# Shaping a minibinder against a Sulfuracidifex metallicus dehydrogenase

This site on a dehydrogenase from Sulfuracidifex metallicus poses a problem of mixed chemistry. Across its helices and loops, hydrophobic side chains lie among acidic and basic ones, so a binder must cover oily surface while accommodating the charges nearby. All structures and outcomes here are computed, without experimental confirmation.

Target sequence: MRKMMSLIDRSLLYEFYSDLFIYKWDEEEYSSFVQRVKDVDSTYTNLRPLTSKILNASRKDLLVEYSSLFLTGTGSRPLTPVESKRIFSIMGEKIALSKYKDLLSFYDSWGLKPKSVGNFFQPEADHISSILAFMAFLISKENETTAEGRKPLRSMSDQKLFFFNHVLSWIPSWANDVIKDKRSNLFGVACSSLNQWIEQEKIRLGL

Starting 68-residue binder: VIDFRPAEERPDGVPGATEEQRAERRAAYARLASAPPLSEPLFEFLFTGSPSSTSPEDRAEDERLERA

Folding the sequences together gives this model.
Amino acid sequence: MRKMMSLIDRSLLYEFYSDLFIYKWDEEEYSSFVQRVKDVDSTYTNLRPLTSKILNASRKDLLVEYSSLFLTGTGSRPLTPVESKRIFSIMGEKIALSKYKDLLSFYDSWGLKPKSVGNFFQPEADHISSILAFMAFLISKENETTAEGRKPLRSMSDQKLFFFNHVLSWIPSWANDVIKDKRSNLFGVACSSLNQWIEQEKIRLGL
Amino acid sequence: VIDFRPAEERPDGVPGATEEQRAERRAAYARLASAPPLSEPLFEFLFTGSPSSTSPEDRAEDERLERA
Repeated sequence: MRKMMSLIDRSLLYEFYSDLFIYKWDEEEYSSFVQRVKDVDSTYTNLRPLTSKILNASRKDLLVEYSSLFLTGTGSRPLTPVESKRIFSIMGEKIALSKYKDLLSFYDSWGLKPKSVGNFFQPEADHISSILAFMAFLISKENETTAEGRKPLRSMSDQKLFFFNHVLSWIPSWANDVIKDKRSNLFGVACSSLNQWIEQEKIRLGL
Repeated sequence: VIDFRPAEERPDGVPGATEEQRAERRAAYARLASAPPLSEPLFEFLFTGSPSSTSPEDRAEDERLERA
């Protein structure tokens, strides 16, 4: 049994899940997403229960389900994929603000700024897609540092700390709510595989 | 339980695959892996900034952690 995935594979899977939870209102963004899904479907064949479902869905099907679950809601509150909103509803404003500031400090320490735009569909700094993309970034830094012949201690340490504080802390619970929601079809399958990915990553990171 | 490994790296792979099919899978993987994170359109949609693989701050922090 091979126990460890390559850094490249880890980064690619975090990018895949990051892209999956972005609202595809723009046709060019949708086309790029479809191409990524085709390449993932070809490469990571055990993801085919999810990737085939995405490829068989229309853009309209994706947008309607996404909006129903994550933007407007349908008959009940949306399951907003944003850490601070999730933490606020469970633990209150003070803790939610503290988590948000911690997240921004991780981005700042690596020279990154989340995009702040007036765009209707720009993901927040603590949107699931931003958080998962940052994990992919940290893994790519580990890969780059290793290729340069240095020990990637900072990027490895930050992967563990960021994953614990900003992935593991809320995403599995949120994903379970998506899986149980009667509005969910494709995104329920997506969240089921995401939770398995998160569990594998938890073990990899020694958590 | 999903085995997330790419098909080419699993012990049982994709049974019956031709060499042409295996080449197509390798090409798909190469397309996925071809862009650095900062030039990837997804990452540029979410973030701005100028992180560097050779950042003096990153190198210095690695050295401090090694000594601790």

Substitutions always refer to the binder. Each design is built on and compared with the baseline, the best design so far.

## Design 1

In p.Arg25Phe/p.Glu61Leu, two charged residues become hydrophobic. Arg25 rests against target Ser42, and Glu61 against target Arg154.

The pair is predicted to be neutral and is not kept. Phe25 still meets Ser42, while Leu61 has no stable partner, suggesting that neither original charge is essential.

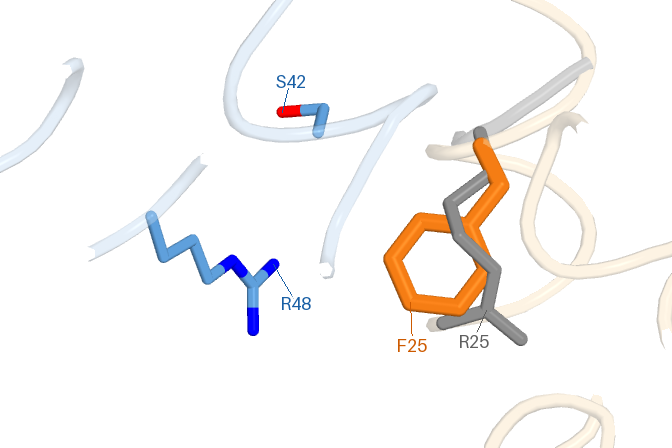
Close-up of p.Arg25Phe near target Ser42 and Arg48, with the old side chain gray, the new one orange and target residues blue. In every panel, a dashed line is a polar contact in that particular model; the discussion ignores those that don't recur across predictions.

## Design 2

Next comes p.Pro6Met/p.Tyr29Leu/p.Leu65Val. Pro6 lies against target Asp9 and Tyr44, and Leu65 against target Leu153 and Arg154. Tyr29 hydrogen-bonds to target Asp9 and Thr43 and touches Leu12.

Predicted affinity falls sharply, and the baseline stands. No reliable binding arrangement emerges. Leucine cannot hydrogen-bond to Asp9 through its side chain, which is one possible cause among three changes.

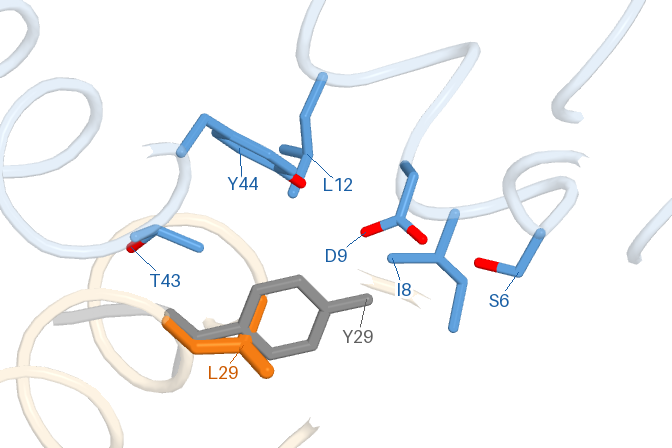
Position 29 in p.Tyr29Leu, with target Asp9, Leu12 and Thr43.

## Design 3

The substitutions p.Arg31Leu/p.Phe47Leu/p.Pro51Leu introduce leucines. Arg31 forms a salt bridge with target Asp39, Phe47 nestles among target Tyr107, Pro114 and Ser130, and Pro51 covers target Leu112 and Phe137.

The result is a large predicted loss, and the set is dropped. The binder's placement becomes uncertain. Losing a charge pair, an aromatic ring or proline's rigidity could each contribute.

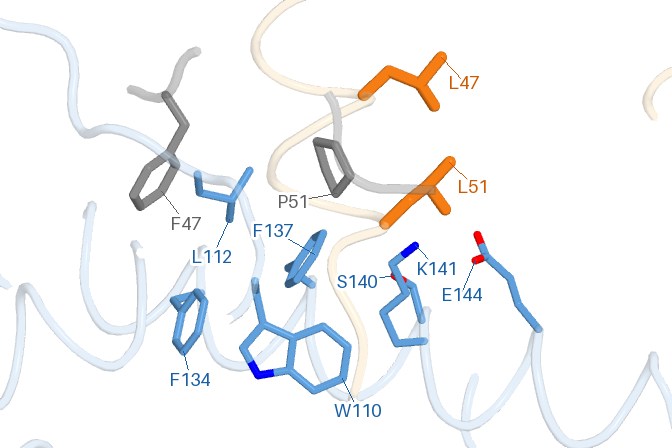
The p.Phe47Leu/p.Pro51Leu changes overlaid on the baseline pose, near target Trp110, Leu112 and Phe137.

## Design 4

With p.Arg31Gln/p.Asp62Val, two charges are removed. Arg31 pairs with target Asp39, while Asp62 pairs with target Arg150 and hydrogen-bonds to the backbone of Leu153 and Arg154.

This is predicted to be strongly deleterious and is discarded. The complex has no dependable pose, plausibly because neither replacement can form a salt bridge.

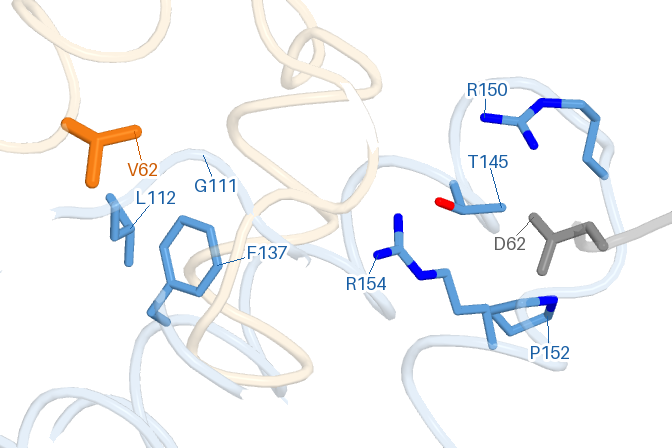
The p.Asp62Val change overlaid on the baseline pose, near target Arg150, Pro152 and Arg154.

## Design 5

The set p.Phe4Leu/p.Glu24Asp/p.Phe43Ile shortens three side chains. Phe4 sits among target Met5, Leu13, Leu47, Gln196 and Trp197, and Phe43 against target Leu112, Ala133 and Phe137. Glu24 has no regular partner.

A steep predicted loss leaves the baseline in place. The new contacts cannot be read reliably, but smaller aliphatic groups may underfill the two hydrophobic patches.

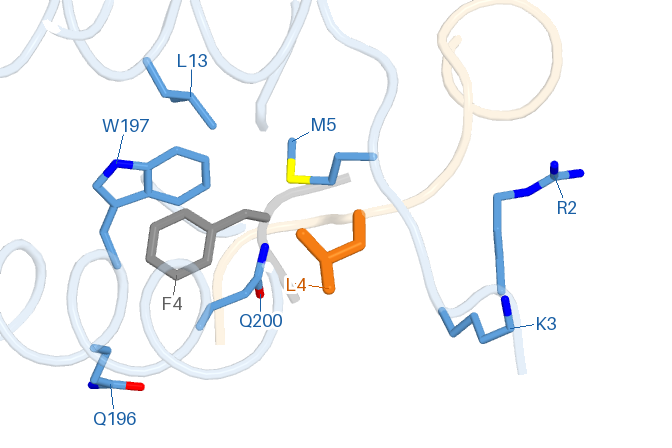
The p.Phe4Leu change overlaid on the baseline pose, near target Met5, Leu13 and Trp197.

## Design 6

In p.Tyr29Ala/p.Leu32Ala, neighbors on the first helix shrink to methyl groups. Tyr29 hydrogen-bonds to target Asp9, Leu32 touches target Asp39 and Val40, and both contact target Leu12.

Predicted affinity drops steeply, so neither is retained. The binder finds no convincing position, perhaps because Leu12 loses cover and Asp9 loses a partner.

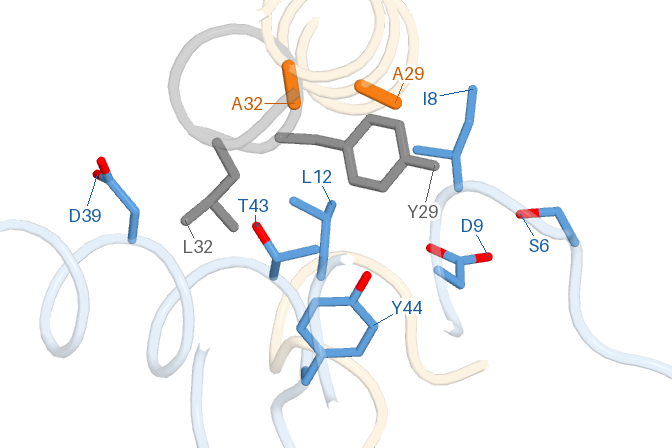
The p.Tyr29Ala/p.Leu32Ala changes overlaid on the baseline pose, near target Asp9, Leu12 and Asp39.

## Design 7

The pair p.Arg31Tyr/p.Ser53His adds rings. Arg31 bridges to target Asp39, and Ser53 touches target Glu144.

The prediction is strongly deleterious, and the baseline holds. Again the pose is unresolved. Every uncharged replacement of Arg31 so far accompanies a large loss, implicating its salt bridge, although none is tested alone.

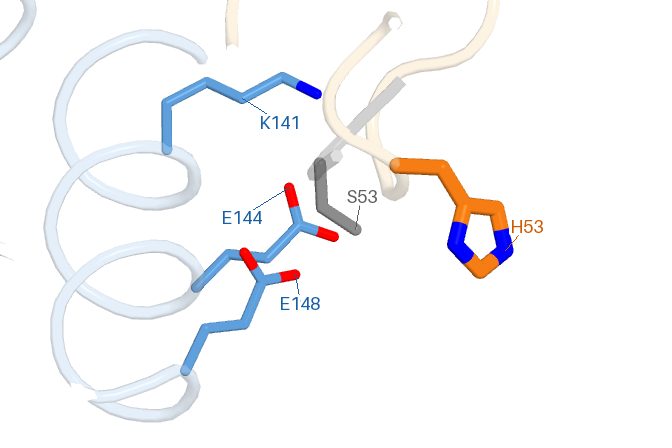
Position 53 in p.Ser53His, with target Lys141, Glu144 and Glu148.

## Design 8

Here the substitutions are p.Tyr29Arg/p.Thr48Gly. Tyr29 hydrogen-bonds to target Asp9, while Thr48 leans on target Lys115 and shares a backbone hydrogen bond with Lys113.

Predicted affinity is essentially unchanged, and neither is adopted. Arg29 forms a salt bridge with Asp9, but Gly48 loses the Lys113 bond and only grazes Lys115. A gain and a loss may be cancelling.

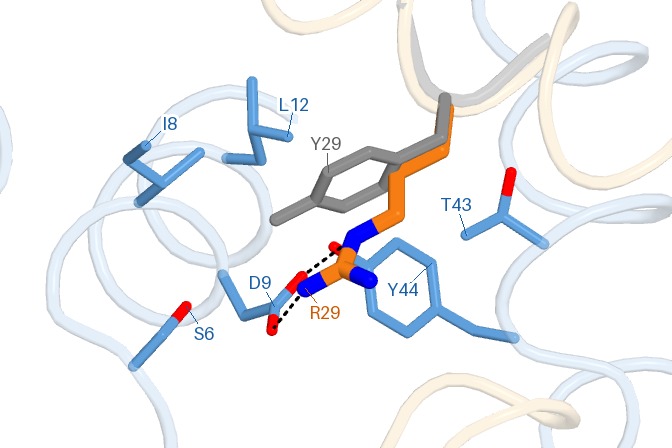
Position 29 in p.Tyr29Arg, with target Asp9, Leu12 and Thr43.

## Design 9

The set p.Val1Leu/p.Leu38Phe/p.Glu66Thr spans the binder. Val1 brushes target Gln196, Leu38 touches target Phe137, and Glu66 pairs with target Lys151 beside Leu153.

It is predicted to be neutral, so the baseline stays. Leu1 remains peripheral, Phe38 additionally reaches target Ala136 and Ser140, and Thr66 disengages. The Lys151 salt bridge may be dispensable, or offset by the extra packing.

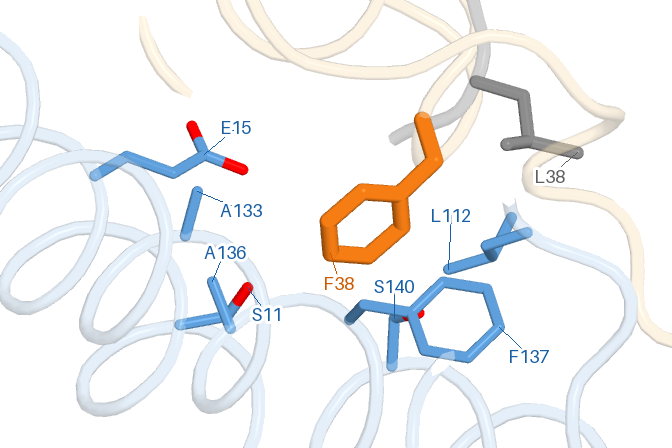
Position 38 in p.Leu38Phe, with target Ala136, Phe137 and Ser140.

## Design 10

Both changes in p.Arg31Lys/p.Phe43Trp preserve chemical class. Arg31 pairs with target Asp39, and Phe43 contacts target Leu112, Ala133 and Phe137.

Predicted affinity falls, and the pair is set aside. Lys31 keeps the salt bridge, whereas Trp43 retains only Leu112. The larger ring probably fits this patch poorly.

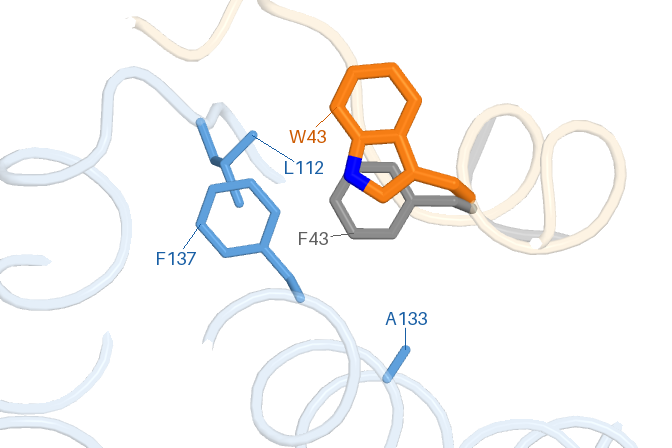
Position 43 in p.Phe43Trp, with target Leu112, Ala133 and Phe137.

## Design 11

In p.Val1Glu/p.Leu42Trp, one residue gains charge and another bulk. Val1 grazes target Gln196, and Leu42 lies against target Glu15 and Asp19.

This is predicted to be beneficial and becomes the baseline. Trp42 keeps both contacts, reaches target Ala133 and hydrogen-bonds to Ser18. Glu1 stays marginal, so the likelier contributor is the indole, whose broad face and NH group suit a partly polar surface.

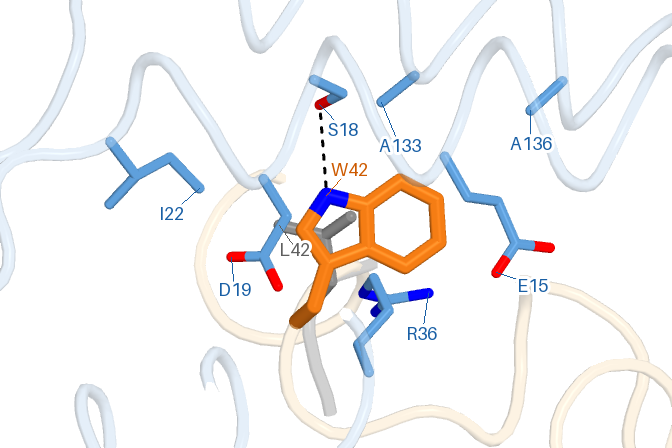
Position 42 in p.Leu42Trp, with target Glu15, Ser18, Asp19 and Ala133.

## Design 12

The next set is p.Ala17Asp/p.Tyr29Arg/p.Glu57Phe. Ala17 and Glu57 have no lasting target contacts, while Tyr29 hydrogen-bonds to target Asp9 and touches Leu12 and Thr43.

Predicted affinity rises, and all three are carried forward. Arg29 forms a salt bridge with Asp9, Phe57 settles against target Arg154, and Asp17 remains unengaged. Charge pairing and aromatic packing against arginine may both help. Arg29 also appears in the neutral design 8, so it cannot take sole credit.

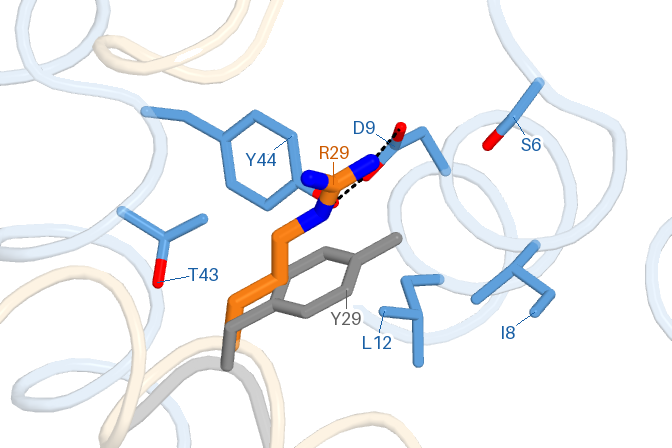
Position 29 in p.Tyr29Arg, with target Asp9, Thr43 and Tyr44.

## Design 13

The pair p.Phe4Tyr/p.Phe45Tyr adds hydroxyl groups. Phe4 occupies the patch around target Leu13 and Trp197. Phe45 contacts target Ile22, Gln122 and Pro123.

The outcome is a predicted loss, and neither is kept. Tyr4 stays put and hydrogen-bonds to the Trp197 backbone, but Tyr45 shifts to target Leu112 and Phe137. That displacement suggests the original site accommodates a hydroxyl poorly.

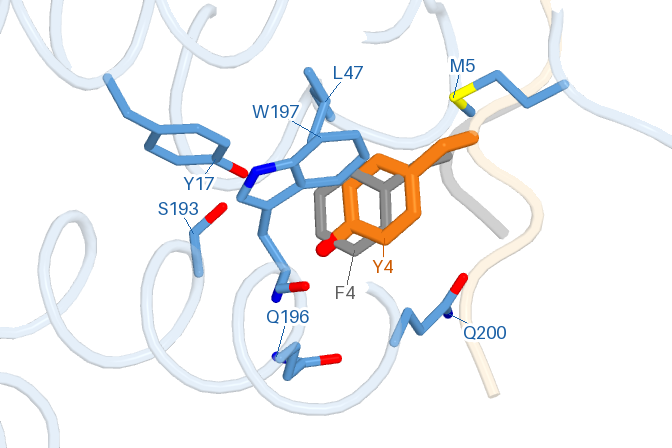
Position 4 in p.Phe4Tyr, with target Met5, Leu47 and Trp197.

## Design 14

In p.Pro11Glu/p.Trp42Leu/p.Thr54Val, position 42 returns to leucine. Trp42 spans target Glu15, Ser18, Asp19 and Ala133, while Pro11 and Thr54 lack stable partners.

The set is predicted to be strongly deleterious and is dropped. Leu42 gives up Ser18 and Ala133, while Glu11 and Val54 only skim the target. Losing the indole probably matters, though these contacts do not fully explain so large a fall.

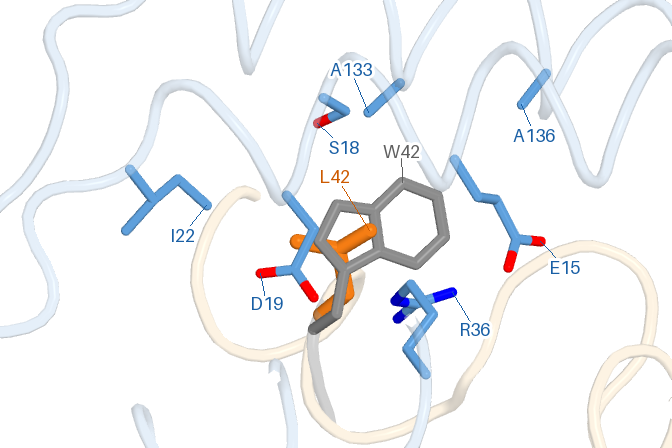
Position 42 in p.Trp42Leu, with target Glu15, Ser18, Asp19 and Ala133.

## Design 15

The pair p.Trp42Leu/p.Glu66Ala reduces two side chains. Trp42 hydrogen-bonds to target Ser18 and touches Ala133, and Glu66 pairs with target Lys151.

Predicted affinity declines, leaving the baseline unchanged. Leu42 again loses Ser18 and Ala133, and Ala66 gives up the salt bridge. Since design 9 tolerates losing Glu66, removing tryptophan is the likelier cause.

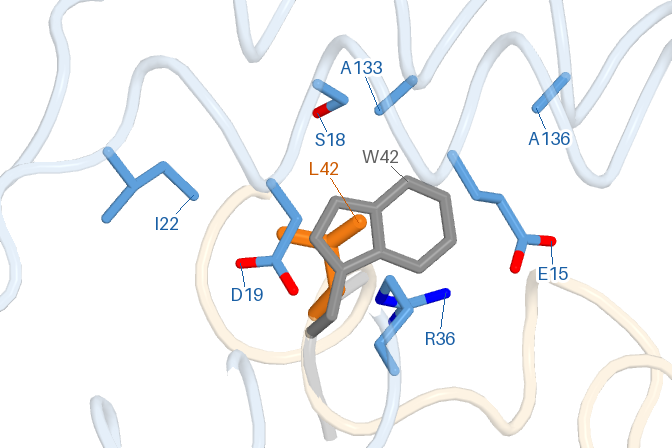
The p.Trp42Leu change beside target Ser18, Ile22 and Ala133.

## What this target wants from a binder

The best overall is design 12, which carries p.Val1Glu/p.Ala17Asp/p.Tyr29Arg/p.Leu42Trp/p.Glu57Phe and has higher predicted affinity than the start.

Final sequence: EIDFRPAEERPDGVPGDTEEQRAERRAARARLASAPPLSEPWFEFLFTGSPSSTSPFDRAEDERLERA

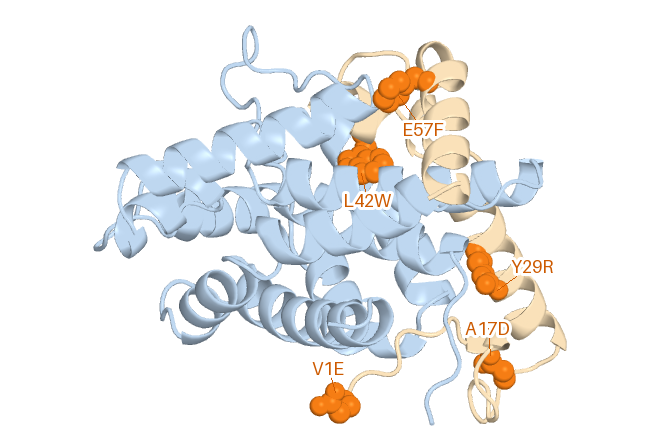
The final complex, with the target pale blue, the binder pale orange and side chains that differ from the start as orange spheres.

The predictions favor an aromatic core. Binder Trp42 has the best support, reaching target Ser18 and Ala133 where leucine falls short. Phenylalanine is favored at binder position 4 by target Trp197, at 43 by Phe137, at 45 by Pro123 and at 47 by Tyr107. Binder Leu32 adds hydrophobic cover over target Leu12.

Around this core, they favor complementary charge: a cation at binder position 31 for target Asp39, arginine or a hydrogen-bonding tyrosine at 29 for target Asp9, and an acid at 62 for target Arg150. Binder Phe57 may add useful packing against target Arg154.

The changes to avoid are shrinking the aromatic anchors, enlarging Phe43, adding a hydroxyl at 45, placing small nonpolar residues at 29, and neutralizing 31 or 62. Because every design combines substitutions, these preferences remain inferences.